The target is a Uma2 family endonuclease from Pedobacter.

Target sequence: MEDNKDNKARSKRASKNYTEQIPEVRELKEIDLSGSYSYAHYLRWKFEERIELIKGKIFEMSAPATFHQEVSRELFGALYNYLKGHKCKVFCAPFDIRFPKGSKADRDIYNVVQPDICVICDLRKLDRKGCLGAPDLVVEILSPGNSRKELRIKYELYQEFGVREYWIVDPNSKMVLKHILSTSGMYVTEQFTISGGMFTSDLLPGFSLNLDEIFSSDVQP

Starting binder: SEERRELEAKVRRNEAIQAAVGRMIEAAKAAGKGMEETIRQLTDLYDLYDHIIWSYEKQIAAL

Folding the sequences together gives this model.
Amino acid sequence: MEDNKDNKARSKRASKNYTEQIPEVRELKEIDLSGSYSYAHYLRWKFEERIELIKGKIFEMSAPATFHQEVSRELFGALYNYLKGHKCKVFCAPFDIRFPKGSKADRDIYNVVQPDICVICDLRKLDRKGCLGAPDLVVEILSPGNSRKELRIKYELYQEFGVREYWIVDPNSKMVLKHILSTSGMYVTEQFTISGGMFTSDLLPGFSLNLDEIFSSDVQP
Amino acid sequence: SEERRELEAKVRRNEAIQAAVGRMIEAAKAAGKGMEETIRQLTDLYDLYDHIIWSYEKQIAAL
């Protein structure tokens, strides 16, 4: 068979893959924000601003405040300690979650998010780039830069792609809104505050948090 | 039907959550100056649950 020699010659003349053919972008201002972009485009963006793609639209992420980071640390630590020896793994931002719809090719993925914390129990979804497919748990910790449109869009996104639990954490109100995916594919909501006892998870049996400890900080939000 | 009853239960649960957020908004207003961002965030959450309830009500109407 002469295939090895022929493949080597073709490799010298082969064009770059689809993603590598997309020009690099070094500044966010060079991007038409009204456009629609895939993960293939996202991979060519070499600027410092952190962004998310939701239905192909760019959403710029706010830098978290100290109090938001303290809440994130406490939540991540509690989940990490609970998950020692468990099949599931916990990750914190920056960490790309891609939501394919049919095709898994980078050029066909229009939803890419970086939640504050996620838990992934199907480790086959993990690759070099992050998570391909829905995590089992997503945690979003609210910041002053959040918008009503982003909240609605993320709720709908996580519900659509089958994220089993979605936690909205509001540090200002010291509250967690837990959304549990039912068999109908719609979330069932449960509210937790510091006065309402221990926070628990249906996804993670035996996991519990004292919200007083999570929201305790010397730094005001 | 079973599907209708399940959806109506989801509406009631979300209405209770929205009402609780509403009470938190009123408490923040009563606390006074310095609560403006807290009120804005809670209002955005209130509006999220308003949208969720509306979505369930549309599904009930389509049955």

Nothing here is measured in a lab: the structures and the effect of each swap are all computed predictions.

Would T38→H + L45→V + I52→F be predicted to bind weaker than the starting binder, or stronger? The binder's T38 touches the target's N172, L45 rests on target L142 and L177, and I52 lies against target Y155.

Result: Much weaker, most likely. The model cannot place this variant with confidence. Valine may be too short to reach both leucines, though either new ring could also fit poorly.

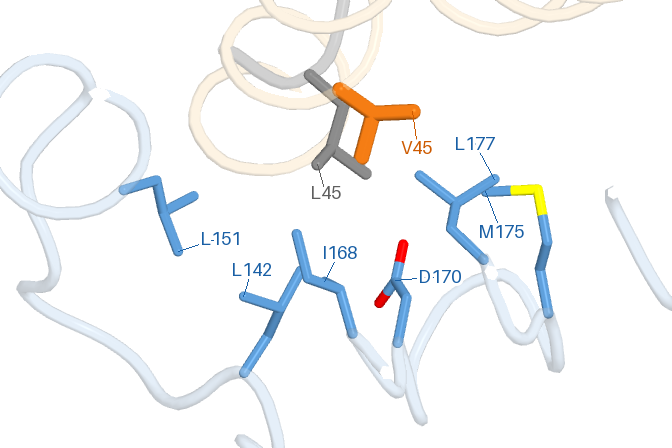
L45→V near target L142 and L177, with the old side chain gray, the new one orange and target residues blue. Only one of the repeated predictions is pictured each time, with dashes for its possible hydrogen bonds; a bond that most other predictions lack is treated as absent in the text.

Does D47→L + L48→D improve predicted binding, or is it a liability? Binder D47 forms a salt bridge with target R148, and L48 lies against target R152 and Y155.

Result: It's a serious liability, and no reliable pose emerges. Exchanging the two side chains probably costs twice, removing the arginine's charged partner and putting a charge where nonpolar contact is needed.

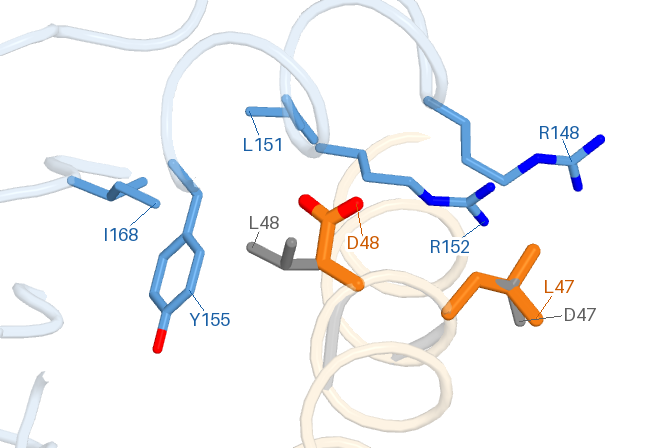
D47→L + L48→D, overlaid on the earlier pose beside target R148, R152 and Y155.

Could you say whether D44→K + L48→V + Y49→E tends to improve or spoil predicted binding? Binder D44 touches target R148, and L48 meets target R152 and Y155. Y49 covers target L177 and T189 and hydrogen-bonds to H179.

Result: It tends to spoil it badly, leaving the binder's placement uncertain. Lysine may repel R148, while the other swaps remove nonpolar surface.

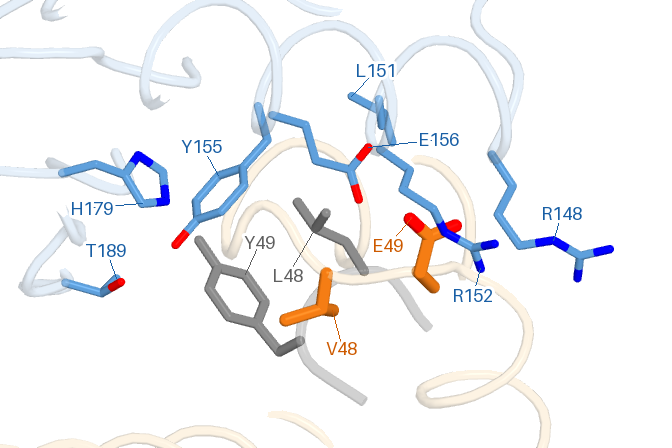
L48→V + Y49→E, overlaid on the earlier pose near target R152, Y155, H179 and T189.

Would R13→F + I17→A + E37→D bind weaker than the running best in the model, or stronger? Binder R13, I17 and E37 touch target V188, T189 and P144, respectively.

Result: Weaker, most likely. F13 finds no lasting partner, A17 only grazes target Q191, and D37 meets P144 and G145. The binder shifts, gaining hydrogen bonds to target D170 and Q191 but losing those to S184 and the P144 backbone. Reduced support from its first helix may contribute.

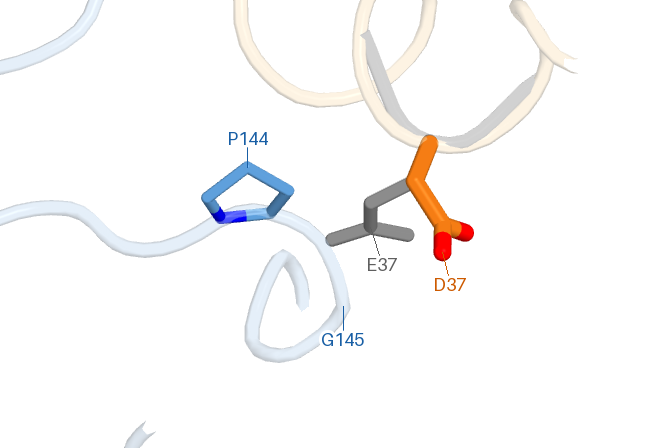
E37→D beside target P144 and G145, with the old binder overlaid on the new pose.

Is R13→W + Q41→H + I52→Y a predicted improvement or a liability? Binder R13 touches target V188, Q41 hydrogen-bonds to the backbone of target S143, and I52 meets target Y155.

Result: It's a major liability, with no dependable bound structure. Histidine may miss the backbone bond that flexible glutamine makes, or the larger rings may crowd the interface.

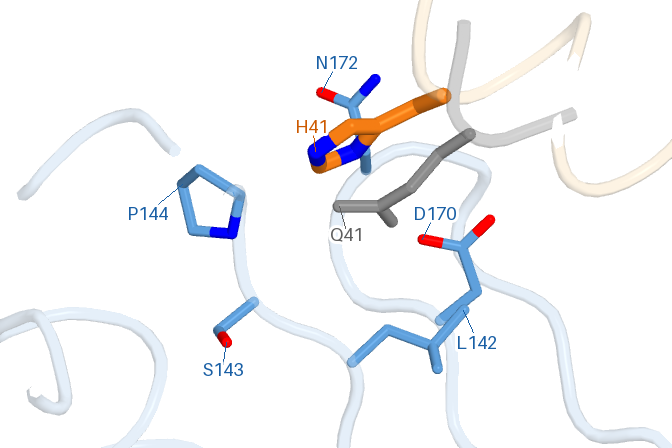
Q41→H near target L142, S143 and P144.

Does A20→V + I52→L tend to improve or spoil modelled binding? Binder A20 only brushes target Q191, while I52 sits against target Y155.

Result: It tends to spoil it severely, and the model settles on no clear arrangement. Both swaps look mild, but leucine branches differently from isoleucine, and valine suits a helix less well than alanine. Either could matter.

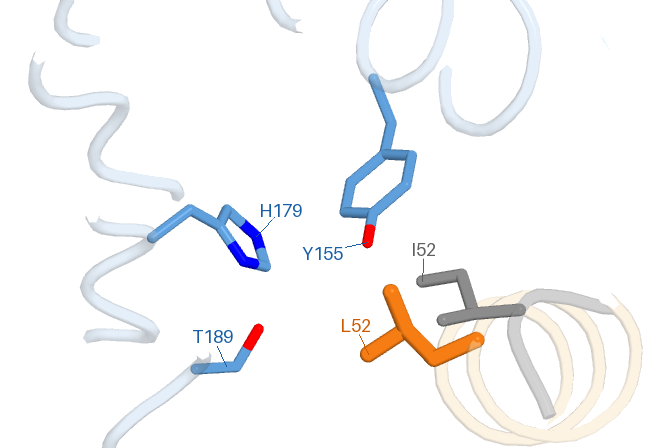
I52→L near target Y155, H179 and T189.

Would you expect A20→E + E37→L + L48→V to bind weaker than the running best, or stronger? Binder A20 grazes target Q191, E37 touches P144, and L48 spans R152 and Y155.

Result: Weaker, by prediction. E20 now presses on target Q191, L37 meets P144 and N172, and binder Q41 and L42 gain contacts with N172 and S173. V48 touches target L151 and R152 but misses Y155, a loss that may outweigh the gains.

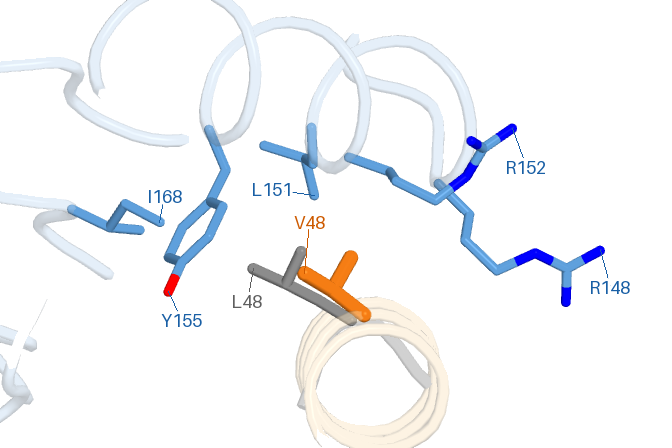
L48→V among target L151, R152 and Y155.

Does R13→M + L45→R + H51→R help predicted binding, or is it a liability? Binder R13 touches target V188, and L45 sits on L142 and L177. H51 leans on target R152 and hydrogen-bonds to E156.

Result: It's a heavy liability, and the pose is unresolved. Arginine at 45 would bring charge into a hydrophobic patch, and at 51 it might repel R152 despite the nearby glutamate.

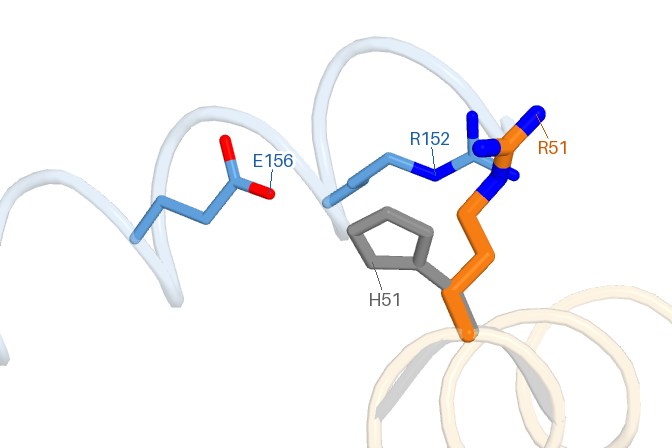
H51→R, overlaid on the earlier pose beside target R152 and E156.

Can you tell whether L45→K + Q59→F tends to improve or spoil binding in the model? Binder L45 contacts target L142 and L177, whereas Q59 hardly reaches target M186.

Result: It tends to spoil it greatly, yielding no trustworthy complex. The lysine is the likelier cause, since burying its charge against leucines is costly, but it is not tested alone.

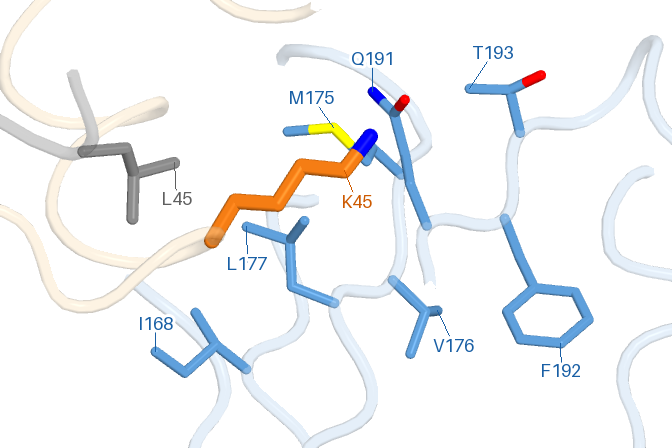
L45→K, overlaid on the earlier pose near target I168, M175 and L177.

Would I17→V + R40→Y + L42→P give weaker or stronger predicted binding? Binder I17 touches target T189, R40 hydrogen-bonds to the backbone of target P144 and N146, and L42 skims target D170, S173 and M175.

Result: Weaker, most likely. Y40 lies against target R148, while V17 and P42 hold no steady contact. The binder moves, trading contacts with target S184 and M175 for ones with V188, Q191 and L151. Tyrosine probably cannot replace arginine's backbone bonds, and proline may distort the second helix.

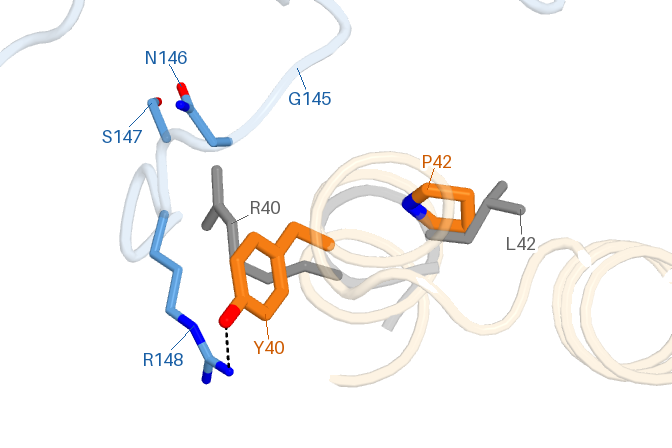
R40→Y + L42→P near target N146 and R148, with the old binder overlaid on the new pose.

Is E37→R + L48→A expected to improve binding, or to be a liability? Binder E37 touches target P144, and L48 rests on target R152 and Y155.

Result: It's a large predicted liability, without a convincing pose. Alanine probably leaves a gap against Y155, in keeping with the setbacks whenever L48 is shortened, although the charge reversal at 37 may contribute.

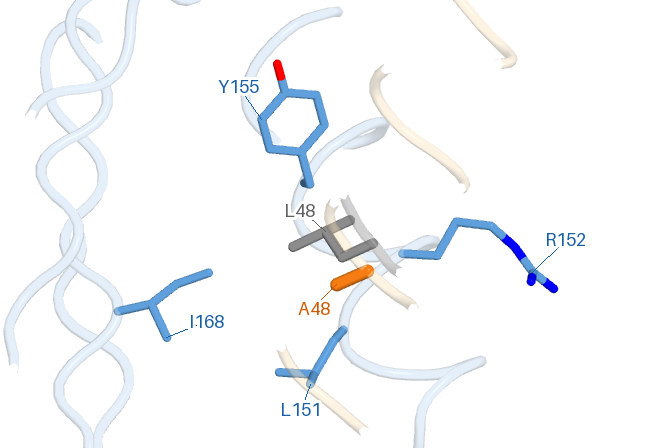
L48→A near target L151, R152 and Y155.

Does R13→I + M24→T + L42→R tend to improve or spoil predicted binding? Binder R13 touches target V188, M24 meets M175, and L42 lightly contacts D170, S173 and M175.

Result: It seems to do neither, so the starting binder remains the running best. I13 and T24 lose steady contact, but R42 forms a salt bridge with target D170 and a hydrogen bond to S173. The pose shifts, adding second-helix contacts with target Y155 and T189 while dropping hydrogen bonds to S184 and P144. Gains and losses may cancel.

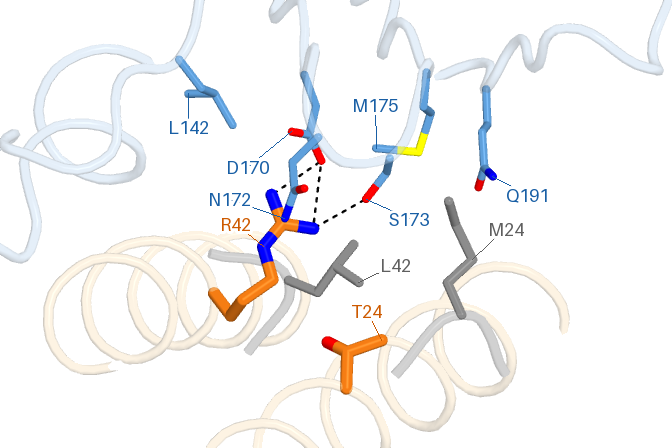
M24→T + L42→R near target D170, S173 and M175.

Would L45→D + Y49→E bind weaker or stronger than the running best, as modelled? Binder L45 and Y49 share target L177. L45 also touches target L142, while Y49 touches T189 and hydrogen-bonds to H179.

Result: Far weaker, most likely, and the binder has no well-defined position. Two acids would have to give up water to sit on a largely nonpolar surface, probably for little return.

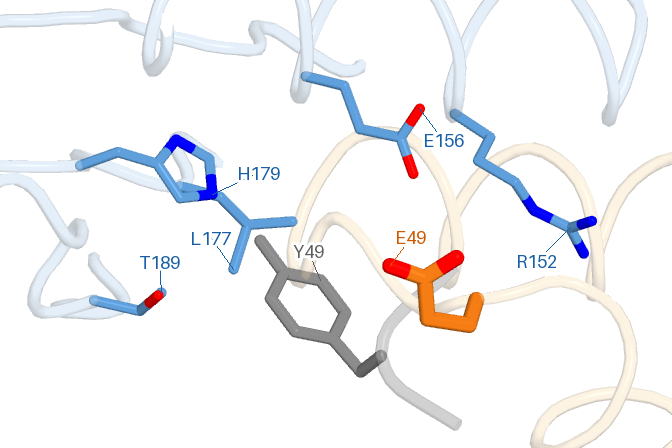
Y49→E, overlaid on the earlier pose near target L177, H179 and T189.

Does T43→E + Y56→L + E57→Q improve predicted binding, or is it a liability? Binder T43 and E57 have no regular target partner. Y56 lies on target M186 and hydrogen-bonds to the Y187 backbone.

Result: It improves it greatly, and all three swaps carry forward into the new running best. E43 grazes target R148, L56 only brushes M186, and Q57 stays clear. Binder D44 gains a salt bridge with R148, while R40 loses its bond to the N146 backbone. Extra negative charge near R148 may help, as may glutamate's greater preference for helices, but the contacts do not fully explain so large a gain.

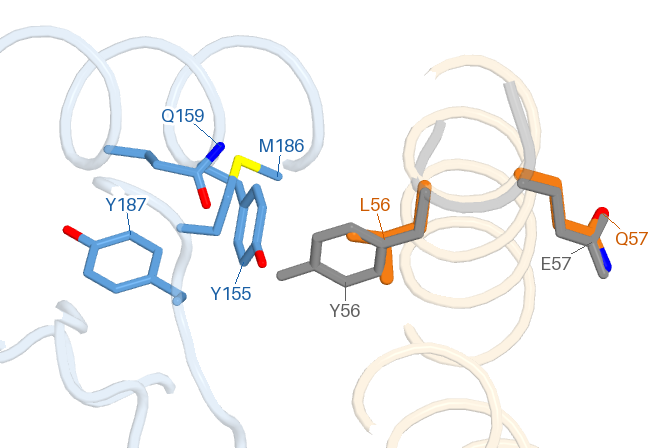
Y56→L + E57→Q near target M186 and Y187.

Could you say whether E37→W + Q59→L tends to improve or spoil modelled binding? Binder E37 touches target P144, and Q59 sits just within reach of target M186.

Result: It seems to do neither, and the swaps are not kept. W37 still meets P144 and L59 settles against M186, while binder K10 loses its hydrogen bond to target S184. Added hydrophobic surface at these edges apparently brings little net benefit.

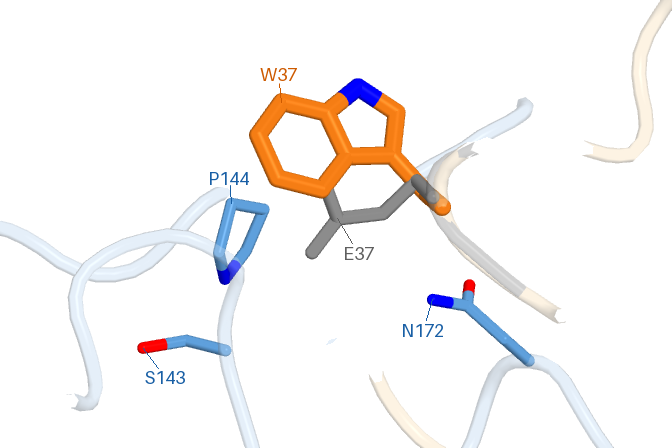
E37→W near target S143, P144 and N172.

Would D44→N + S55→Q be predicted to bind weaker than the running best, or stronger? Binder D44 lies against target R148 in a salt bridge, and S55 has no consistent target contact.

Result: Stronger, most likely, and both swaps are kept. N44 stays against R148 with a hydrogen bond, and the longer Q55 reaches target E156 to make another. Binder R40 regains its bond to the N146 backbone, while L45 loses contact with target D170. The added bonds may explain the gain, though neither swap is isolated.

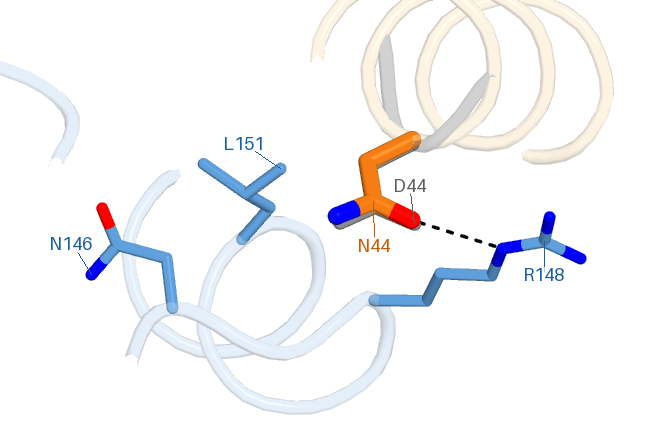
D44→N near target N146, R148 and L151.

The best design overall carries T43→E + D44→N + S55→Q + Y56→L + E57→Q. Its predicted binding is far better than the starting binder's, and its interface is modelled with confidence.

Final binder: SEERRELEAKVRRNEAIQAAVGRMIEAAKAAGKGMEETIRQLENLYDLYDHIIWQLQKQIAAL

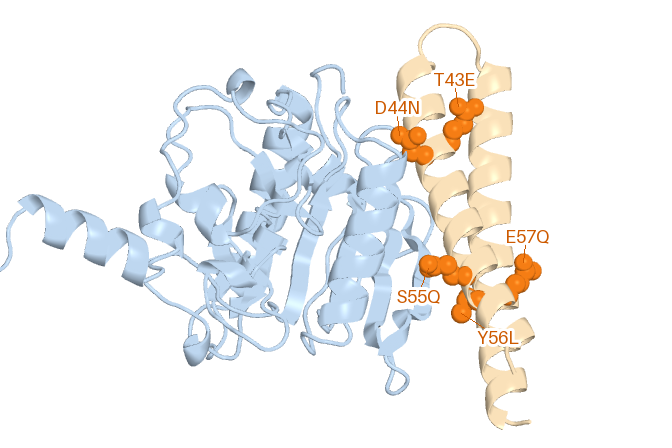
The final complex, with the target pale blue, the binder pale orange and side chains that differ from the start as orange spheres.

The predictions favor a binder whose second helix carries a hydrophobic core: L45 on target L142 and L177, L48 on R152 and Y155, Y49 on L177 and T189 with a bond to H179, and I52 on Y155. Every variant altering one of these fares worse, though always alongside other swaps.

Around that core, they favor polar partners. Binder R40 and Q41 bond to the backbone of the target loop from S143 to N146. Acidic D47 and neutral N44 engage target R148, with E43 nearby, and H51 and Q55 bond to target E156. The edges appear more tolerant: positions 13, 24, 37, 42 and 59 all change in variants with no net predicted loss, and 56 needs no aromatic ring.

The changes to avoid, going by these predictions, are charged or shorter side chains in the core, reshaping I52, positive charge facing target R148 or R152, and proline within the second helix.